# A nanobody against Cryptococcus dynein light chain

The target is a dynein light chain from the fungus Cryptococcus, a small subunit of the dynein motor complex.

Target sequence: MDLQGRSPSPEQQGVKFPRFGPDGQPLKAVIKNVDMSEEMQQKAVETVFESFDRYDQEKDMAMYVKKQFDRLYGTTWHCVVGKNFGSFVTHESKNFIYFYLGRVAILLWKTT

The site combines a helical region, its neighbouring loops and strands, and the target's extended N-terminal segment. The binder is a nanobody of 118 residues, numbered sequentially rather than by an antibody scheme.

Starting design: EVQLVESGGGLVQAGGSLRLSCAASGSTLANHIVRWYRQAPGKQRELVASIISFGFLAYVDSVKGRFTISRDNAENTLYLQMNSLKPEDTAVYYCWDSGGGSYDYGYWGQGTQVTVSS

Here is the predicted structure of the unmutated complex.
Amino acid sequence: MDLQGRSPSPEQQGVKFPRFGPDGQPLKAVIKNVDMSEEMQQKAVETVFESFDRYDQEKDMAMYVKKQFDRLYGTTWHCVVGKNFGSFVTHESKNFIYFYLGRVAILLWKTT
Amino acid sequence: EVQLVESGGGLVQAGGSLRLSCAASGSTLANHIVRWYRQAPGKQRELVASIISFGFLAYVDSVKGRFTISRDNAENTLYLQMNSLKPEDTAVYYCWDSGGGSYDYGYWGQGTQVTVSS
């Protein structure tokens, strides 16, 4: 039990990525713009779902996703998570994705 | 002080339904990660269902299609609708609230017993 009276959560064996929107219907990524292999696209979607299960603030989700992609694919990745933003970025070839999960937009890209 | 109080458990025949409630005080459940867990005798406590960030839903495979997690923000109450109950659903069911932090720590209710007879 921590000092706020919270207890550690049990190990989450068998926990799955979210698959459903708030209405209970299957949730599917909507790709808006992409220059990335299908394998990396799938990893990006999976990693973002992991961040949603772990964090309730967009900056922490973005940090998690960026750090996971740095580990998997080398530095340097950048990530934005939010609902209403404009963007313009320069990225390395084959290392860019912009997609939605529900109304949440995710921008993920690599530079030098 | 955060308190989570589960209710709605009981004895039910296989194929029946129960609705569990978790009334929260000292914590506002809106926008929190909230979950139902269960623990059967001799087993580890396991996740059943979760409402995560942005209100997305997750379920373990064994309950998908049978159980529905929901939250009423006006009543500050988390629910689990359990349909098509099976004897293997017999467990103590626990409500969990992140308290606005990471999922590594959270607040627990006392639990409510669900017993499904064959």

At the outset, the binder's CDR2 loop lies around target Phe52 and Phe20, CDR1 meets target Arg54 and Tyr55, and CDR3 runs along the N-terminal segment. All structures and binding outcomes here come from a prediction model, not from experiment. Each mutant is made from the best design so far and compared with it.

## CDR2 and the base of CDR3

The first mutant combines p.Leu57Tyr, p.Trp96Tyr and p.Gly106Leu, and predicted binding is reduced. Binder position 57 keeps its backbone hydrogen bond with target Phe20, while position 96 loses a faint contact with target Ser9. Binder Leu106 no longer pairs its backbone with target Ser7, and other CDR3 bonds disappear too. Glycine may allow a close approach that leucine obstructs, though the edits are not separated.

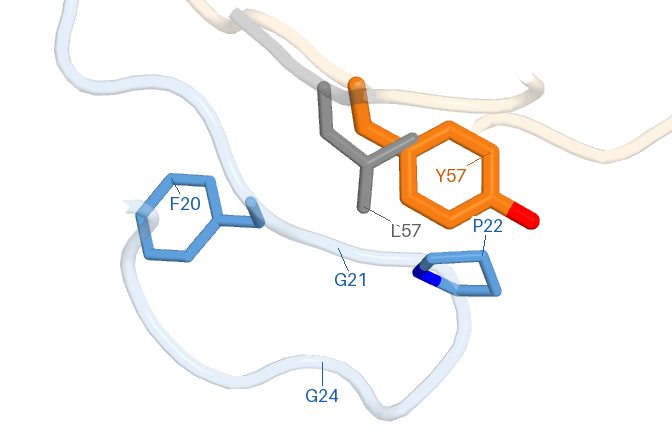
The p.Leu57Tyr edit near target Phe20 and Pro22, with the old side chain gray, the new one orange and target residues blue. The close-ups each come from a single predicted structure, whose polar contacts are dashed; the discussion ignores those that don't recur across predictions.

With p.Asn31Arg and p.Phe54Tyr, the nanobody is expected to be a stronger binder. In CDR1, position 31 only grazes target Asp56 before and after. In CDR2, Tyr54 keeps the ring's contacts with target Phe52, Glu58, Met61, Lys83 and Val104 and adds a hydrogen bond to Glu58. A hydroxyl finding a carboxylate is a plausible explanation, although Arg31 may contribute. Both edits are carried forward.

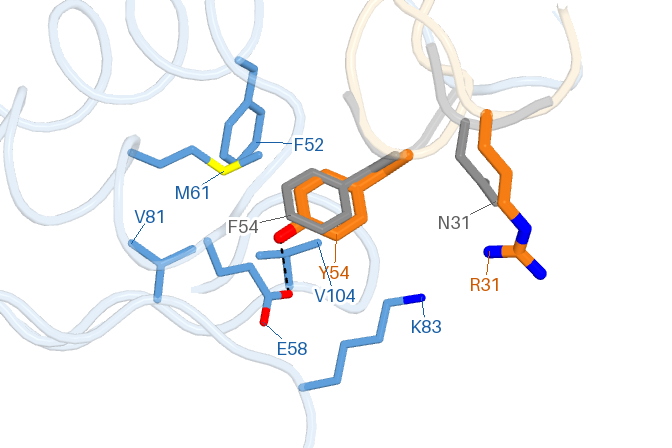
The p.Phe54Tyr and p.Asn31Arg edits, with target Phe52, Glu58, Met61 and Lys83.

Combining p.Phe56Asp, p.Leu57Val and p.Tyr103Asn gives a large predicted loss. The model cannot place this mutant reliably, so its contacts are unknown. Previously, binder Phe56 lay against target Pro22, Leu27 and Phe52, binder Leu57 bonded through its backbone, and binder Tyr103 rested on target Arg54. Replacing both rings with small polar groups probably sacrifices much of the packing.

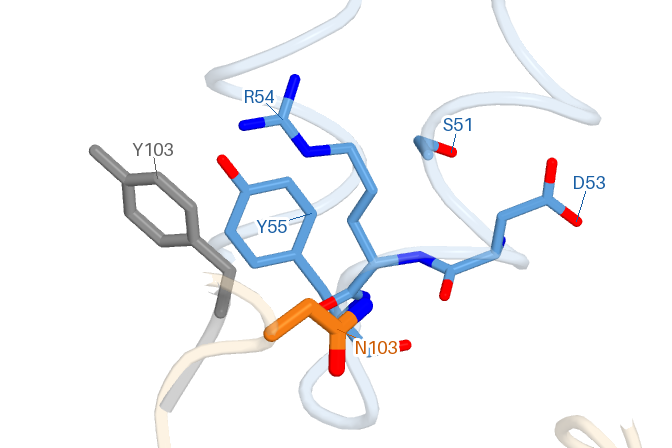
The p.Tyr103Asn edit laid onto the earlier pose, near target Asp53, Arg54 and Tyr55.

## CDR3 and the N-terminal segment

The single edit p.Tyr103Leu makes the nanobody less likely to bind, by the model. Leucine still touches target Arg54, and its backbone bonds to target Ser9, but binder Ile33 loses contact with Arg54. A flat ring with a polar group may suit the arginine better than a branched hydrocarbon does.

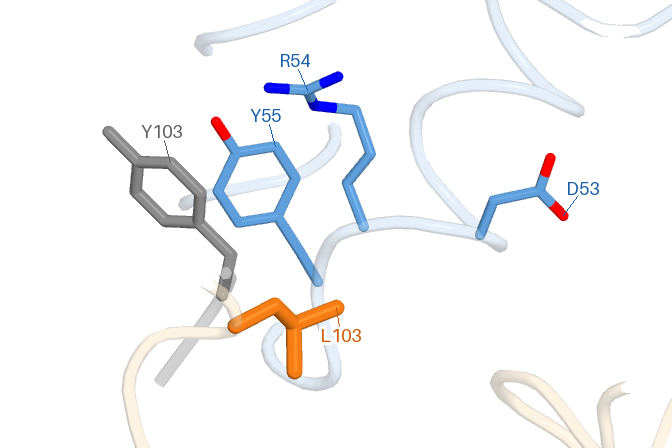
The p.Tyr103Leu edit beside target Asp53, Arg54 and Tyr55.

The mutant bearing p.Ile33Val and p.Tyr105Asp is expected to be a weaker binder. The shorter Val33 trades target Arg54 and Tyr55 for Asp53. Binder Tyr105 had spread across target Asp2, Arg6, Ser7 and Pro8, whereas aspartate makes no lasting contact, and binder Tyr37, Trp96 and Ser98 also lose contacts with that segment. Even near an arginine, negative charge seems a poor substitute for a broad ring.

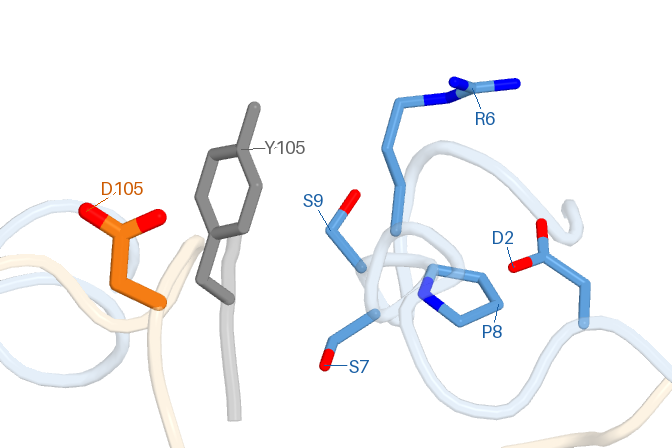
The p.Tyr105Asp edit, with target Asp2, Arg6, Ser7 and Pro8.

## The helix face and its flanks

Predicted binding is improved by p.Ser53Ala alone. This CDR2 residue keeps its backbone hydrogen bond and packing with target Phe52, but gives up a side-chain bond to the backbone of target Tyr55. The lost bond evidently matters little; perhaps a methyl group is cheaper to bury in this tight spot than a hydroxyl, which must shed water. The edit is kept.

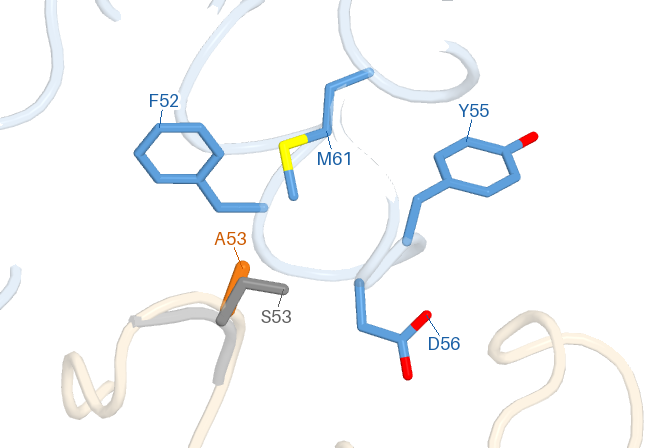
The p.Ser53Ala edit among target Phe52, Tyr55, Asp56 and Met61.

Together, p.Tyr59Arg, p.Ser102Leu and p.Tyr105Phe bring a predicted loss. Binder Arg59 still lies on target Phe20, though binder Lys64 leaves it, and Leu102 merely brushes target Arg6, where serine had no stable partner. Binder Phe105 retains Pro8 but loses target Met1, Arg6 and Ser7. The tyrosine hydroxyl may help seat the ring, but the other edits could share responsibility.

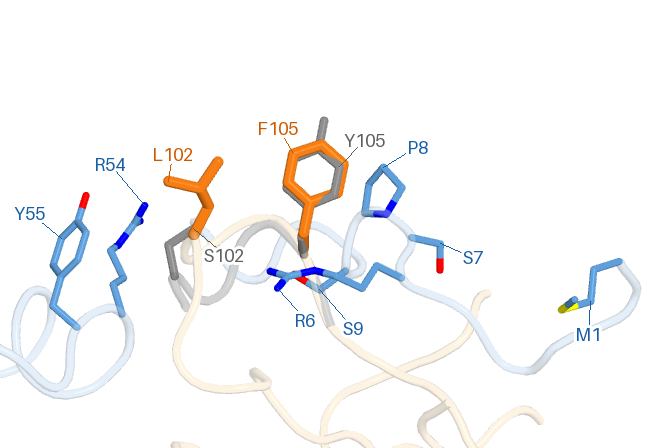
The p.Tyr105Phe and p.Ser102Leu edits, with target Met1, Arg6, Ser7 and Pro8.

For p.Arg35His with p.Asp104Leu, predicted binding is reduced. Binder Arg35 had reached from CDR1 to hydrogen-bond with the backbone of target Asp53; the shorter histidine only skims target Gln12. Binder Leu104 preserves the backbone pairing with target Ser9, so the arginine's lost reach is the likelier cause.

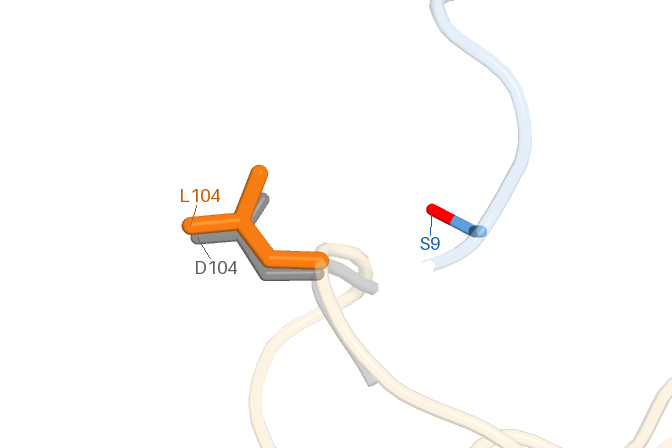
The p.Asp104Leu edit beside target Ser9.

The mutant with p.Ile33Leu, p.Tyr103His and p.Tyr107Phe shows a predicted gain. Binder Leu33 adds target Asp56 to its contacts with Arg54 and Tyr55. Binder His103 keeps the packing on Arg54 and the backbone bond to target Ser9, and now hydrogen-bonds to Arg54 through both backbone and side chain. Binder Phe107 rests on target Arg6 as tyrosine did.

Elsewhere, binder Trp96 gains a bond to Ser9 and binder Gly101 one to Asp56. A compact polar ring and a differently branched aliphatic residue may let the loops settle closer, but no single edit can be credited. All three are carried forward.

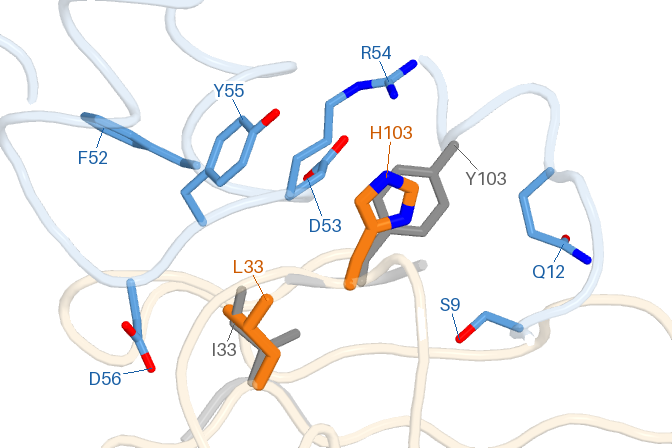
The p.Ile33Leu and p.Tyr103His edits, with target Ser9, Arg54, Tyr55 and Asp56.

## The edges of the site

The charge reversal p.Asp104Lys leaves predicted binding essentially unchanged. The backbone pairing with target Ser9 disappears, along with contacts made by binder Trp96, Ser102 and His103. The contacts do not explain this tolerance, but the side chain's charge appears unimportant. The best design so far keeps aspartate.

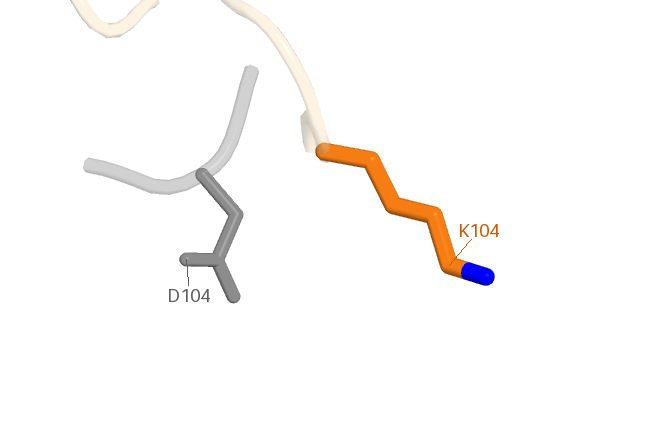
The p.Asp104Lys edit, with the old binder laid onto the new pose and no target residue close enough to draw.

With p.Ile52Leu, the nanobody is about as likely to bind as before, by the model. Either isomer lies against target Phe52 and Asp53, suggesting that branching matters little here. A salt bridge appears between binder Arg35 and target Asp53 without evident benefit, and isoleucine stays.

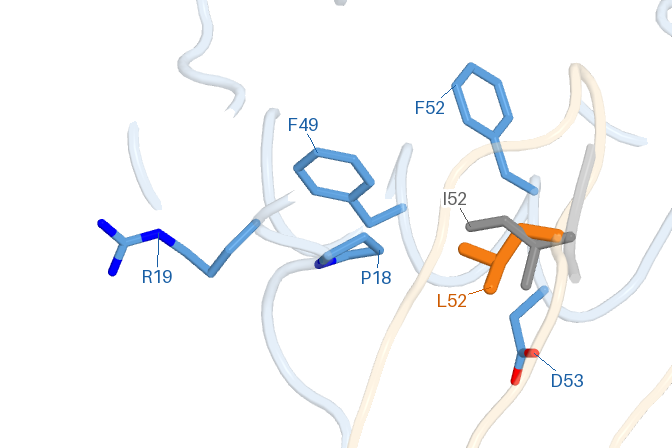
The p.Ile52Leu edit near target Arg19, Phe49, Phe52 and Asp53.

The edits p.Gly55Asp, p.Tyr59Trp and p.Phe107Ile yield what is expected to be a weaker binder. Binder position 55 remains marginal to target Pro22, and Trp59 still covers target Phe20. Binder Ile107, however, loses target Arg6, while binder Trp96 and His103 lose their bonds to target Ser9. An aromatic face against the arginine may help hold CDR3 in place.

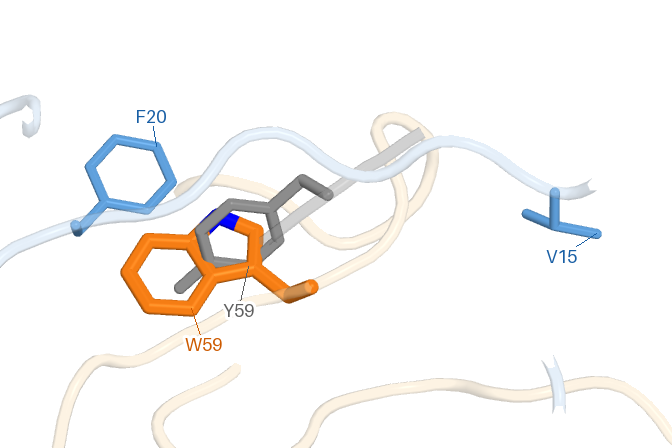
The p.Tyr59Trp edit beside target Val15 and Phe20.

Pairing p.Leu57Ile with p.Gly106Val also gives a predicted loss. Binder Ile57 maintains the backbone bond with target Phe20. Binder Val106 loses its backbone bond with target Ser7 and sits only loosely against Gly5, Arg6 and Ser7, while binder Trp96 parts from target Ser9. Leucine at position 106 broke the same Ser7 bond, supporting the inference that this stretch needs glycine's small size or flexibility.

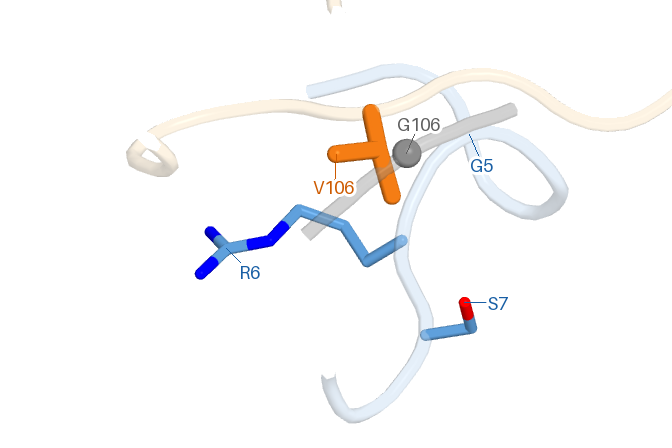
The p.Gly106Val edit alongside target Gly5, Arg6 and Ser7.

## Around target Phe52 and Tyr55

Predicted binding is sharply reduced by p.Ala53Leu, p.Gly101Ile and p.Tyr105Ser, and the nanobody shifts on the target. Binder Leu53 reaches target Met61 but loses the backbone bond with target Phe52. Binder Ile101 forfeits glycine's bond to target Asp56, and Ser105 leaves the N-terminal segment. Added bulk at close approaches and a missing ring probably compound one another.

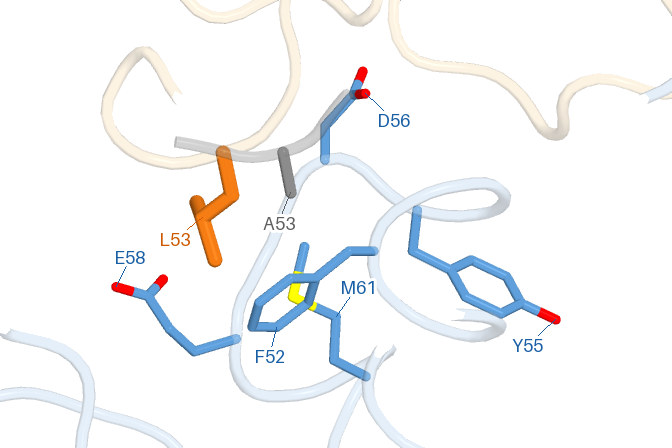
The p.Ala53Leu edit among target Phe52, Tyr55, Glu58 and Met61.

The mutant carrying p.Tyr54Val and p.Gly101Ser is far less likely to bind, by the model, which finds no dependable placement for it. Valine is presumably too short to span the target surface from Phe52 to Lys83, and it cannot replace tyrosine's hydrogen bond to Glu58. Serine might also disturb the turn where binder Gly101 bonded to target Asp56.

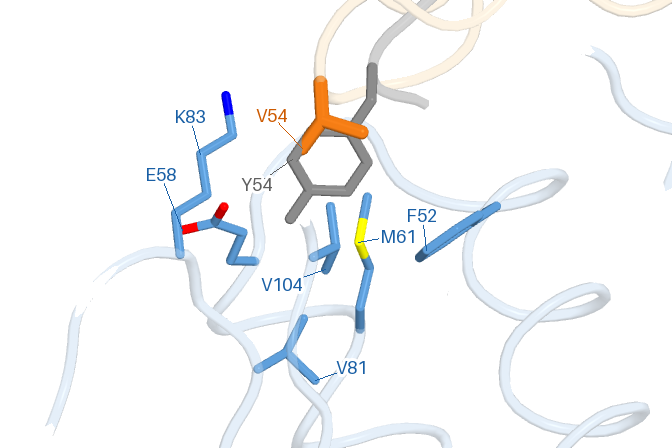
The p.Tyr54Val edit, with target Phe52, Glu58, Met61, Lys83 and Val104.

A predicted loss follows p.Ile52Leu, p.Tyr105Asp and p.Phe107Tyr, with a change in pose. Binder Leu52 keeps its partners and adds target Arg19, but Asp105 and Tyr107 both lose hold of the N-terminal segment. Since Leu52 was neutral alone and Tyr107 contacted target Arg6 in earlier designs, Asp105 is the leading suspect.

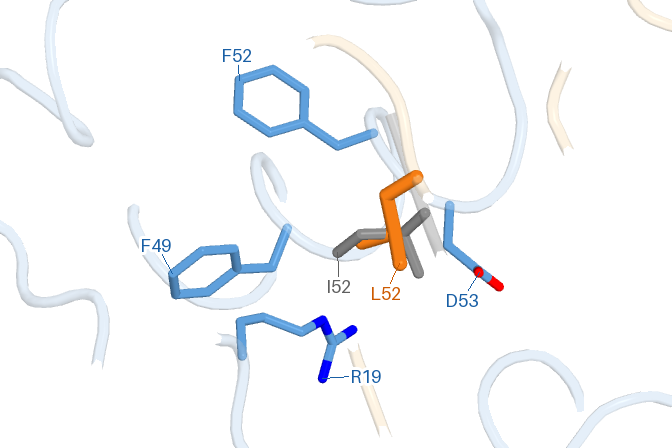
The p.Ile52Leu edit with target Arg19, Phe49, Phe52 and Asp53.

On its own, p.Leu33Tyr is expected to give a much weaker binder. The tyrosine hydrogen-bonds to the backbone of target Phe52 and Tyr55 and touches Asp53, Tyr55 and Asp56, but loses Arg54. Binder Gly101, Ser102 and His103 all lose contacts with this region. The larger ring apparently displaces CDR3, at a cost its new hydrogen bonds do not repay.

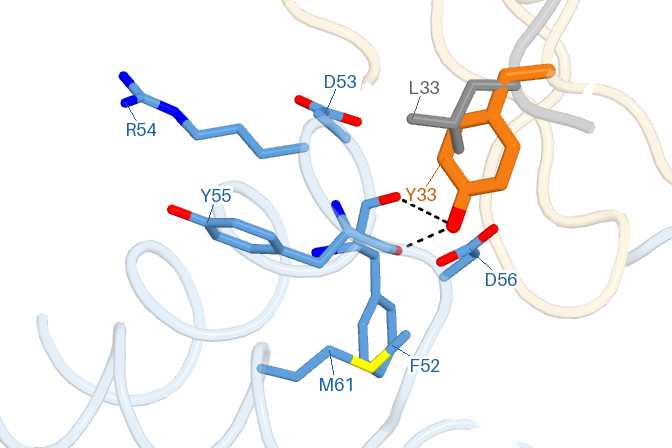
The p.Leu33Tyr edit against target Phe52, Asp53, Arg54, Tyr55 and Asp56.

With p.Ala53Arg and p.Ser102Gly, predicted binding is reduced. Binder Arg53 reaches target Met61 and the backbone of target Asp56, but gives up both packing and backbone pairing with target Phe52. Binder Gly102 exchanges contact with target Tyr55 for a bond to Asp56. As with leucine, a long side chain at position 53 seems to push CDR2 off the helix.

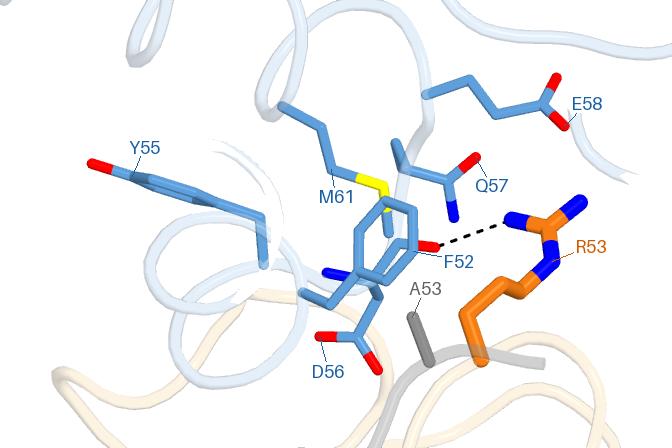
The p.Ala53Arg edit among target Phe52, Tyr55, Asp56 and Met61.

## What the target wants from a binder

The best design overall carries p.Asn31Arg, p.Ile33Leu, p.Ser53Ala, p.Phe54Tyr, p.Tyr103His and p.Tyr107Phe. It shows a large predicted gain over the start, and its interface is modelled with confidence.

Final design: EVQLVESGGGLVQAGGSLRLSCAASGSTLARHLVRWYRQAPGKQRELVASIIAYGFLAYVDSVKGRFTISRDNAENTLYLQMNSLKPEDTAVYYCWDSGGGSHDYGFWGQGTQVTVSS

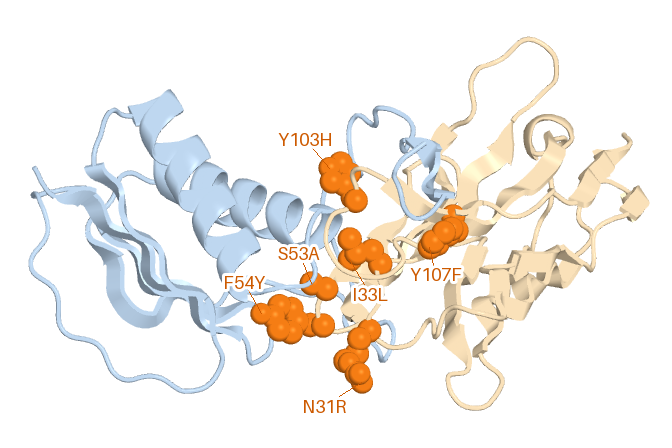
The final complex, with the target pale blue, the binder pale orange and side chains that differ from the start as orange spheres.

Around target Phe52, the predictions favor a small residue between larger hydrophobic ones: isoleucine or leucine at binder position 52, alanine at 53, tyrosine at 54 reaching target Glu58, and phenylalanine at 56. Along target Asp53 to Asp56, they favor a medium aliphatic residue at binder position 33, a long arginine at 35, glycine at 101 and a polar ring such as histidine at 103.

Against the N-terminal segment, they favor binder Trp96, tyrosine at 105, glycine at 106 and an aromatic ring at 107, while position 104 tolerates either charge. Many of these preferences rest on combined edits and remain inferences.

The predictions argue against bulk at binder positions 33, 53 and 106, and against small replacements for the rings at 54, 56 and 105. A new hydrogen bond appears worthwhile only when the surrounding packing and backbone pairing survive.